Redesigning an antibody Fv against a HEPN domain protein

The target is a HEPN domain-containing protein from the TACK group: MRSLSKTEELAIYSFIAYLASSARGLLIEPQIYGPFRCLDAISRFIDLLGKLGISSMYLNELKEDIDKGKYLLLYDEDKFKEFIINLNVRLAKKIKEYLSL

The starting Fv, numbered sequentially along each chain: VH: DVQLQESGPSLVKPSQTLSLTCSVTGDSSSSYSVSWIRKFPGNRLEYMGYVLFFGYPGYNPSLKSRISITRDTSKNQYYLDLNSVTTEDTATYYCANMSNGYWGQGTLVTVSA VL: DIVLTQSPATLSVTPGNSVSLSCRASQSIDTYLHWYQQKSHESPRLLIKAGNKRASGIPSRFSGSGSGTDFTLSINSVETEDFGMYFCQQYDDGFLTFGGGTKLEIK

Here is the predicted structure of the unmutated complex.
């Protein structure tokens, strides 16, 4: 078990603060921003993991796909919803791999 | 329904800052984001950038050093600032919600000495 | 940057005839393409979403097809109100871009 540096602790608190700020914002934001903030939070969580020395090909690809897909909100709501549905299928398949072990 | 309306000066001198306002009215559920697009003489369209409801902007890289897109949270107004303009910035400027296809009527801005 | 190349630049047609407008992307954009119409002195109007889906209120004489790099807007039996500019626009990757446009004019 290793100690966290000040830089690592700042990264963790900044991510928690982002989630708290997002919760506050969603009290008044249009409903579609809920999904956007959740996708953005996943992307930021993957960044946080990287700062803590945790990474994988799967996480990098997931982040890349999310960073592209979250902006479908701006251009095509139907495609945005489809992206989220497919993302959930993809993640469920990944989790099942671990449950079968 | 959402209505978008651009306002601002129609004439700006070179080297000055072009400043436009987009006022958004109507159904509040459609106020997700505002984009700015311009149409040059000769009918070429350029996407300039956007700002999300909570003020997070994205800018066309070709304009990144000169452009600012902001939102006034109290007025449901969105602002475009384009610094250091030249005659090549003469265009009709539109604000729009791209996801539902609502565009303002556009405002012609001429940059001339 | 994804470049959209529209052809022809100008298309002259007699009302009642049918036309097809082409938009070619510099790389695959799947179906992430919209078509807009802009008549003189009007704002752009969304015609076709995601390559082939008519926007609300768009007449059935307008249709879109294609995916990947090659997209087509078809107008069956052109009416006089259809003359004007037509633009394609991609929203797949990079910053959003528009094609150069096709002018549809009376022959």
């Amino acid at each position: 078990m290793r100690s966290l540096s000040k830089t690592e602790e700042l990264a963790i608190y900044s991510f928690i603060a982002y989630l708290a700020s997002s919760a506050r914002g969603l009290l008044i934001e249009p409903q579609i921003y809920g999904p956007f903030r959740c996708l953005d939070a996943i992307s930021r969580f993957i960044d946080l993991l990287g700062k803590l020395g945790i990474s994988s090909m799967y996480l990098n690809e997931l982040k890349e796909d999310i960073d592209k897909g979250k902006y479908l909100l701006l251009y095509d709501e139907d495609k945005f919803k489809e992206f989220i549905i497919n993302l959930n299928v993809r993640l469920a398949k990944k989790i099942k791999e671990y449950l079968s072990l | 329904d959402v209505q978008l309306q651009e306002s601002g000066p129609s004439l700006v001198k070179p080297s000055q800052t072009l400043s436009l306002t987009c006022s958004v009215t109507g159904d509040s559920s459609s106020s997700y984001s505002v984009s700015w697009i311009r149409k040059f003489p000769g009918n070429r369209l350029e996407y300039m950038g956007y700002v999300l409801f909570f003020g997070y902007p994205g800018y066309n890289p070709s304009l990144k050093s000169r452009i600012s897109i902001t939102r006034d949270t109290s007025k449901n107004q969105y602002y475009l600032d384009l610094n250091s303009v030249t005659t090549e910035d003469t265009a009709t400027y539109y604000c729009a919600n791209m996801s539902n296809g609502y565009w303002g009527q556009g405002t012609l801005v001429t940059v001339s000495a | 940057d994804i470049v959209l190349t529209q052809s022809p630049a100008t298309l002259s047609v007699t009302p009642g005839n049918s036309v097809s407008l082409s938009c070619r992307a510099s790389q695959s954009i799947d179906t992430y393409l919209h078509w807009y119409q802009q008549k003189s002195h009007e704002s752009p109007r969304l015609l076709i979403k995601a390559g082939n889906k008519r926007a609300s209120g768009i007449p059935s004489r307008f249709s879109g097809s294609g995916s990947g790099t090659d997209f087509t807007l078809s107008i069956n039996s052109v009416e006089t109100e259809d003359f004007g500019m037509y633009f394609c626009q991609q929203y797949d990757d990079g910053f959003l871009t528009f094609g150069g446009g096709t002018k549809l004019e009376i022959k």

Every structure and binding effect described here is computed rather than measured.

1. Light-chain Y91S makes predicted binding far weaker than in the starting Fv, our first working design. The CDR-L3 tyrosine lies against the target's L72, Y75 and D76 and hydrogen-bonds to D76. With serine, the complex cannot be placed reliably. Serine keeps a hydroxyl but lacks the ring's surface and reach, both of which may matter here.

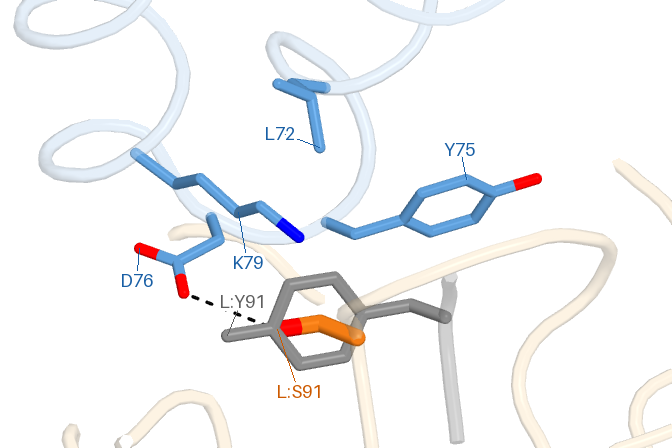
Light-chain Y91S near L72, Y75, D76 and K79, with the old side chain in gray, the new one in orange and target residues in blue. In every panel, a dashed line is a polar contact in that particular model; the description keeps to bonds found in a majority of the models.

2. With heavy-chain F54D, predicted affinity holds about steady. The CDR-H2 phenylalanine covers the target's E29, Y33, F36 and R37, while aspartate only grazes R37. Other contacts shift: some packing on the target's P30 and Y33 goes, but heavy-chain F53 reaches F36 and heavy-chain S31 gains a backbone hydrogen bond to Y33. Such gains may offset the missing ring. The working design keeps phenylalanine.

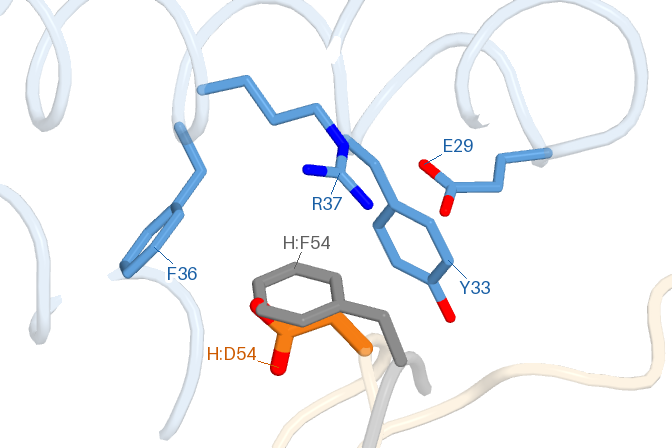
Heavy-chain F54D beside the target's E29, Y33, F36 and R37.

3. Heavy-chain L52G ranks lower and is dropped. Leucine fits against a hydrophobic patch formed by the target's Y33, F36 and L74, whereas glycine just brushes Y33. Neighboring heavy-chain F53 moves toward F36, L73 and L74 but gives up E29 and P30, so it apparently cannot make up for the leucine.

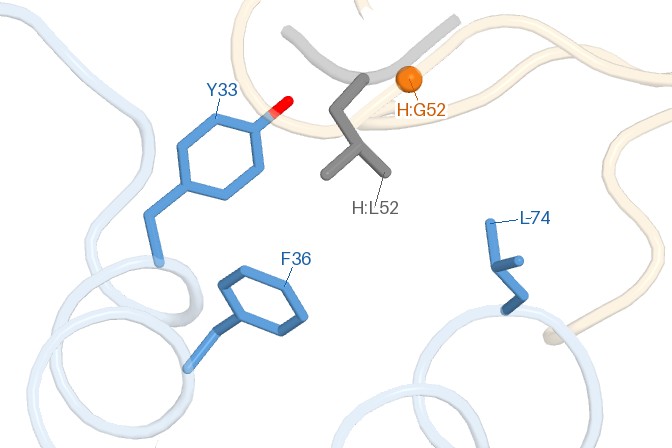
Heavy-chain L52G with the target's Y33, F36 and L74.

4. Predicted affinity falls with heavy-chain S99T plus light-chain Y32S+H34F. In CDR-H3, threonine keeps the backbone hydrogen bond to the target's L74 but loses serine's packing on Y75. In CDR-L1, S32 gives up the tyrosine's cover of L72 and most of K79, while F34 touches Y75 but cannot make histidine's hydrogen bond to its backbone. Any of these losses could contribute, and none of the changes is kept.

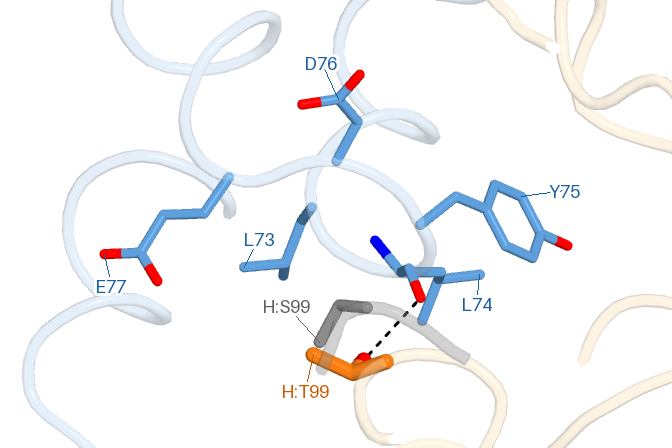
Heavy-chain S99T alongside the target's L73 through E77.

5. Light-chain Y91K ranks far lower, and no dependable binding geometry emerges. Lysine might seem a natural partner for the target's acidic D76, but a flexible, charged chain is probably a poor substitute for a flat ring against L72 and Y75. Tyrosine stays.

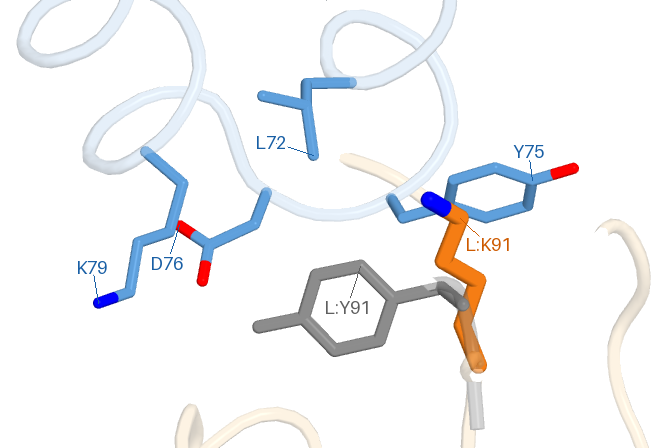
Light-chain Y91K near the target's L72, Y75, D76 and K79.

6. Heavy-chain S31T leaves predicted binding essentially unchanged. This CDR-H1 serine has no consistent contact with the target, and threonine only skims P30. An extra methyl group seems to offer little here, and the change is not adopted.

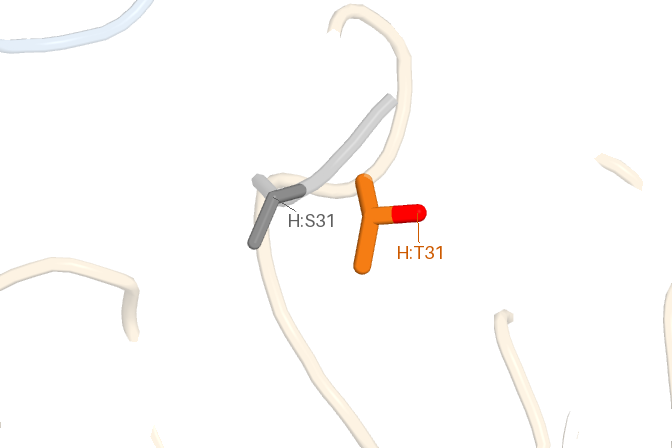
Heavy-chain S31T, with no target residue close enough to be drawn.

7. Heavy-chain S33A ranks about level with the working design. Both serine and alanine sit at the fringe of the target's Y33 and L74, which suggests that the hydroxyl does little for the interface. Serine is retained.

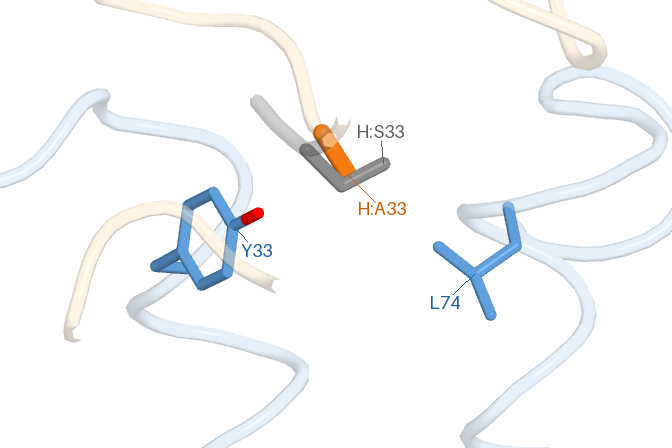
Heavy-chain S33A next to the target's Y33 and L74.

8. For heavy-chain Y32H+Y56G+M98Q, predicted binding is weaker. In CDR-H1, histidine keeps tyrosine's contacts with the target's I32 and Y33, loses P30, and adds L73 and a hydrogen bond to E77. Glycine gives up a faint contact with Y71, and glutamine, like methionine, only brushes L74 and Y75. These contacts do not clearly explain the decline, and the set is discarded.

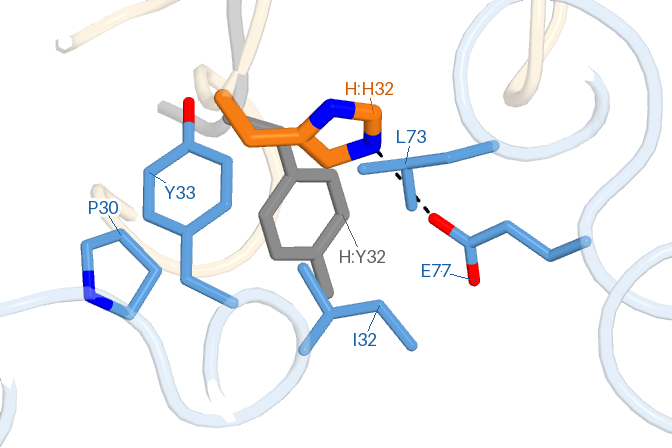
Heavy-chain Y32H among the target's P30, I32, Y33, L73 and E77.

9. Heavy-chain Y50V+Y56W plus light-chain Y91D sends predicted affinity sharply down, with no trustworthy pose to inspect. The mutant removes both the heavy-chain ring that rests on the target's Y71 and L74 and the light-chain ring on L72, Y75 and D76. Aspartate could also repel D76. The individual effects cannot be separated, and the working design stands.

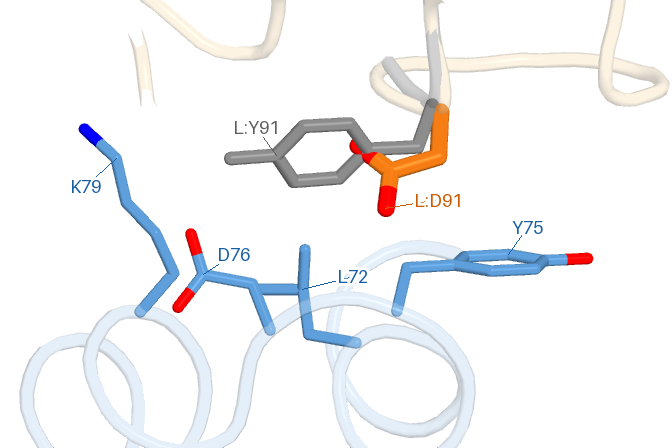
Light-chain Y91D, laid onto the earlier design's pose, near the target's L72, Y75, D76 and K79.

10. Heavy-chain Y56S+G101A plus light-chain D30S makes no real difference to predicted affinity. Heavy-chain Y56 has only a glancing contact with the target's Y71, which serine loses, and the other two positions make no lasting contact before or after. All three appear peripheral, and the changes are left out.

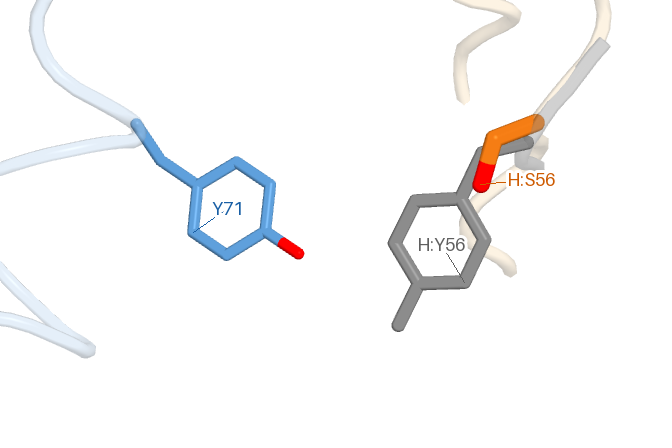
Heavy-chain Y56S near the target's Y71.

11. With light-chain L96S, predicted affinity rises. Like leucine, the smaller serine sits against the target's Y75, and elsewhere light-chain A50 gains contact with K79. Less bulk in CDR-L3 may let the light chain settle more comfortably, though the contacts do not establish that. This mutant becomes the working design.

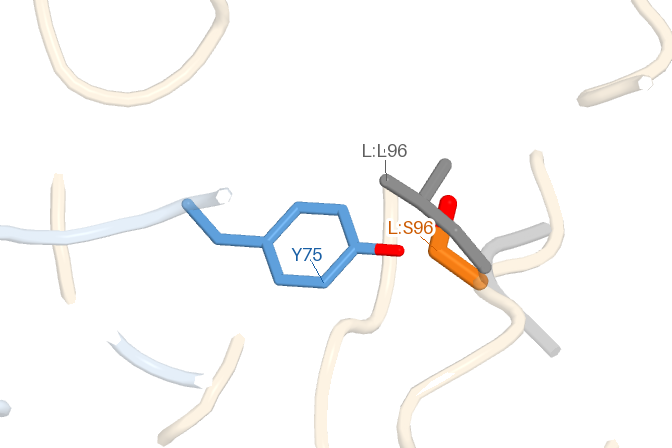
Light-chain L96S against the target's Y75.

12. Heavy-chain F54L plus light-chain Y91F+F95Y ranks lower than the new working design. Heavy-chain L54 leaves the target's Y33, F36 and R37 for G25 and I28, keeping E29. Light-chain F91 preserves the packing on L72, Y75 and D76 but has no hydroxyl to bond with D76, while position 95 stays marginal. The lost hydrogen bond is a plausible cost, though it is not isolated here. The set is dropped.

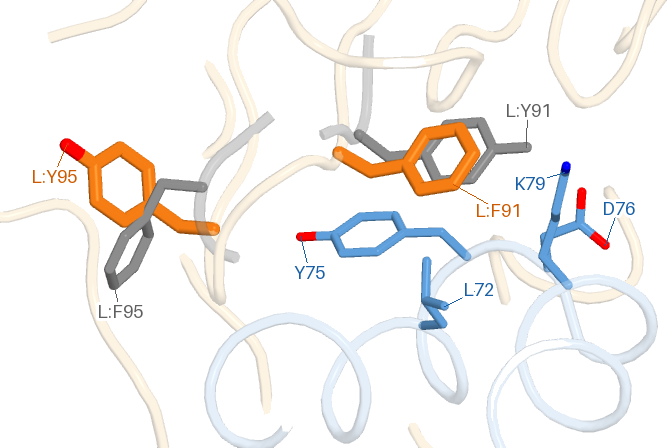
Light-chain Y91F+F95Y with the target's L72, Y75, D76 and K79.

13. Predicted binding weakens with heavy-chain S28N+Y32K plus light-chain Y91L. Heavy-chain position 28 stays clear of the target, but K32 merely grazes P30, where tyrosine also covers I32, Y33 and L73. Light-chain L91 holds only Y75, losing L72 and D76. New hydrogen bonds from heavy-chain S30 and S31 seem insufficient to replace the two rings, so both tyrosines stay.

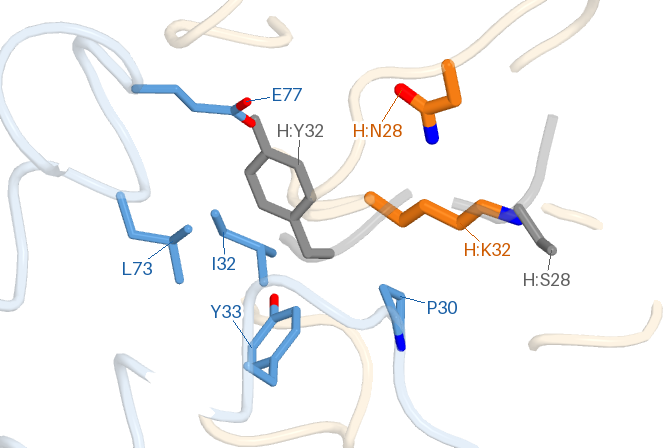
Heavy-chain S28N+Y32K, shown with the target's P30, I32, Y33, L73 and E77.

14. Heavy-chain Y32H+F54D+N100K ranks higher. In CDR-H3, asparagine hardly reaches the target's E77, but the longer, positive lysine forms a salt bridge with it. H32 and D54 give up the packing of their predecessors and only lightly touch Y33 and R37, respectively. The salt bridge is a likely contributor, since F54D alone was neutral earlier, but N100K is never tested by itself. All three changes enter the working design.

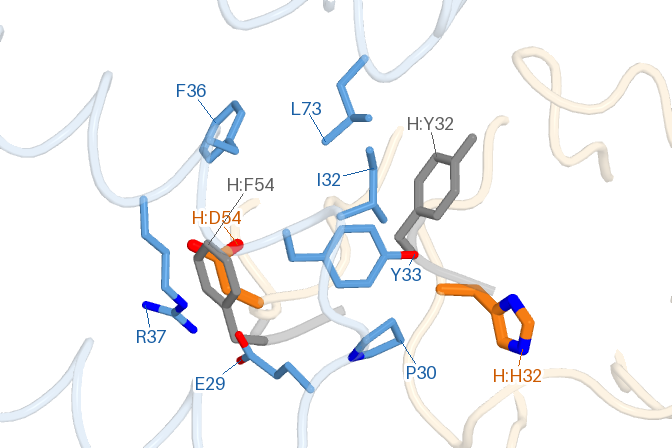
Heavy-chain Y32H+F54D with target residues including P30, I32, Y33, F36 and R37.

15. Light-chain Y91R makes predicted binding much weaker and leaves the pose uncertain. Arginine offers a flat, positive end group that could pair with the target's D76, yet it fares as lysine did. The site seems to need an uncharged ring more than a complementary charge, and tyrosine remains.

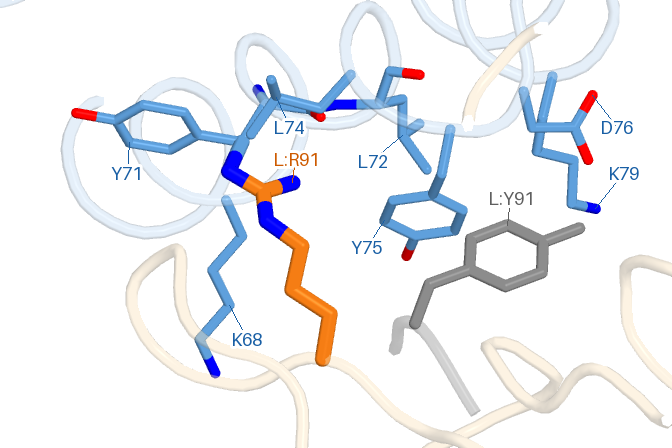
Light-chain Y91R among target residues including L72, Y75, D76 and K79.

16. For light-chain G94V, predicted binding is stronger. Glycine makes no stable contact, whereas valine rests on the target's Y71 and forms a backbone hydrogen bond to Y75. Light-chain S96 gains a backbone hydrogen bond to Y75 too, while heavy-chain Y47 loses its hydrogen bond to that residue and heavy-chain L52 leaves Y71. Valine probably supplies useful hydrophobic surface and may steady CDR-L3. The change is kept.

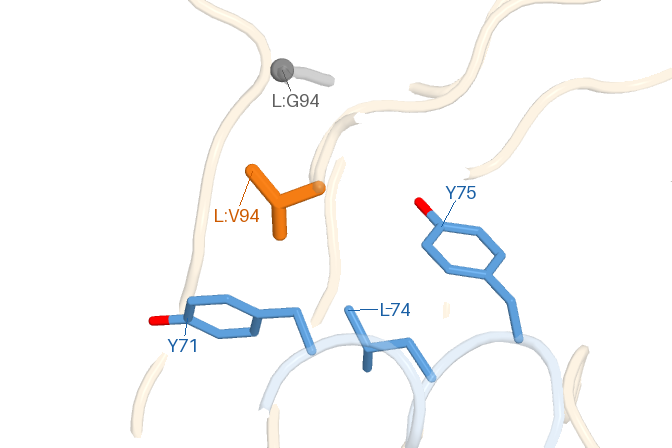
Light-chain G94V beside the target's Y71, L74 and Y75, with the old binder laid onto the new pose.

The best design overall carries heavy-chain Y32H+F54D+N100K and light-chain G94V+L96S. It ranks far higher than the starting Fv, and its interface is predicted with confidence.

The final sequence: VH: DVQLQESGPSLVKPSQTLSLTCSVTGDSSSSHSVSWIRKFPGNRLEYMGYVLFDGYPGYNPSLKSRISITRDTSKNQYYLDLNSVTTEDTATYYCANMSKGYWGQGTLVTVSA VL: DIVLTQSPATLSVTPGNSVSLSCRASQSIDTYLHWYQQKSHESPRLLIKAGNKRASGIPSRFSGSGSGTDFTLSINSVETEDFGMYFCQQYDDVFSTFGGGTKLEIK

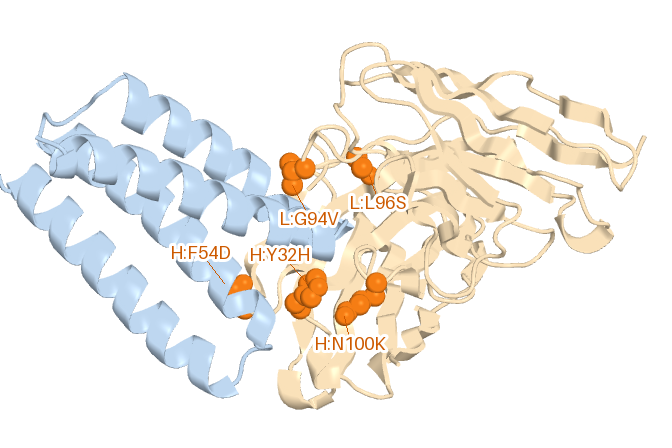
The whole final complex, with the target in pale blue, the binder in pale orange and side chains that differ from the start as orange spheres.

The predictions favor a binder that surrounds the target's Y71 to K79 stretch, especially Y75. Light-chain position 91 has the clearest preference: tyrosine, with a ring for L72 and Y75 and a hydroxyl for D76. Nearby, the light chain does well with a compact hydrophobic residue at 94 and a small serine at 96. Light-chain Y32 and heavy-chain Y50 provide further aromatic packing, while light-chain H34 and heavy-chain S99 hydrogen-bond to the target's backbone, although these four were only changed in groups. At the target's second patch, around F36, heavy-chain position 52 favors hydrophobic bulk such as leucine.

Around that core, the final model matches charges: heavy-chain K100 with the target's E77, heavy-chain D54 with R37, light-chain K49 with D78 and light-chain D92 with K68. Heavy-chain H32 also lies against I32 and L73 and hydrogen-bonds to E77 in that model. The predictions argue against small or charged residues at light-chain 91 and against glycine at heavy-chain 52, and they suggest little gain from conservative changes at fringe positions such as heavy-chain 31 and 33.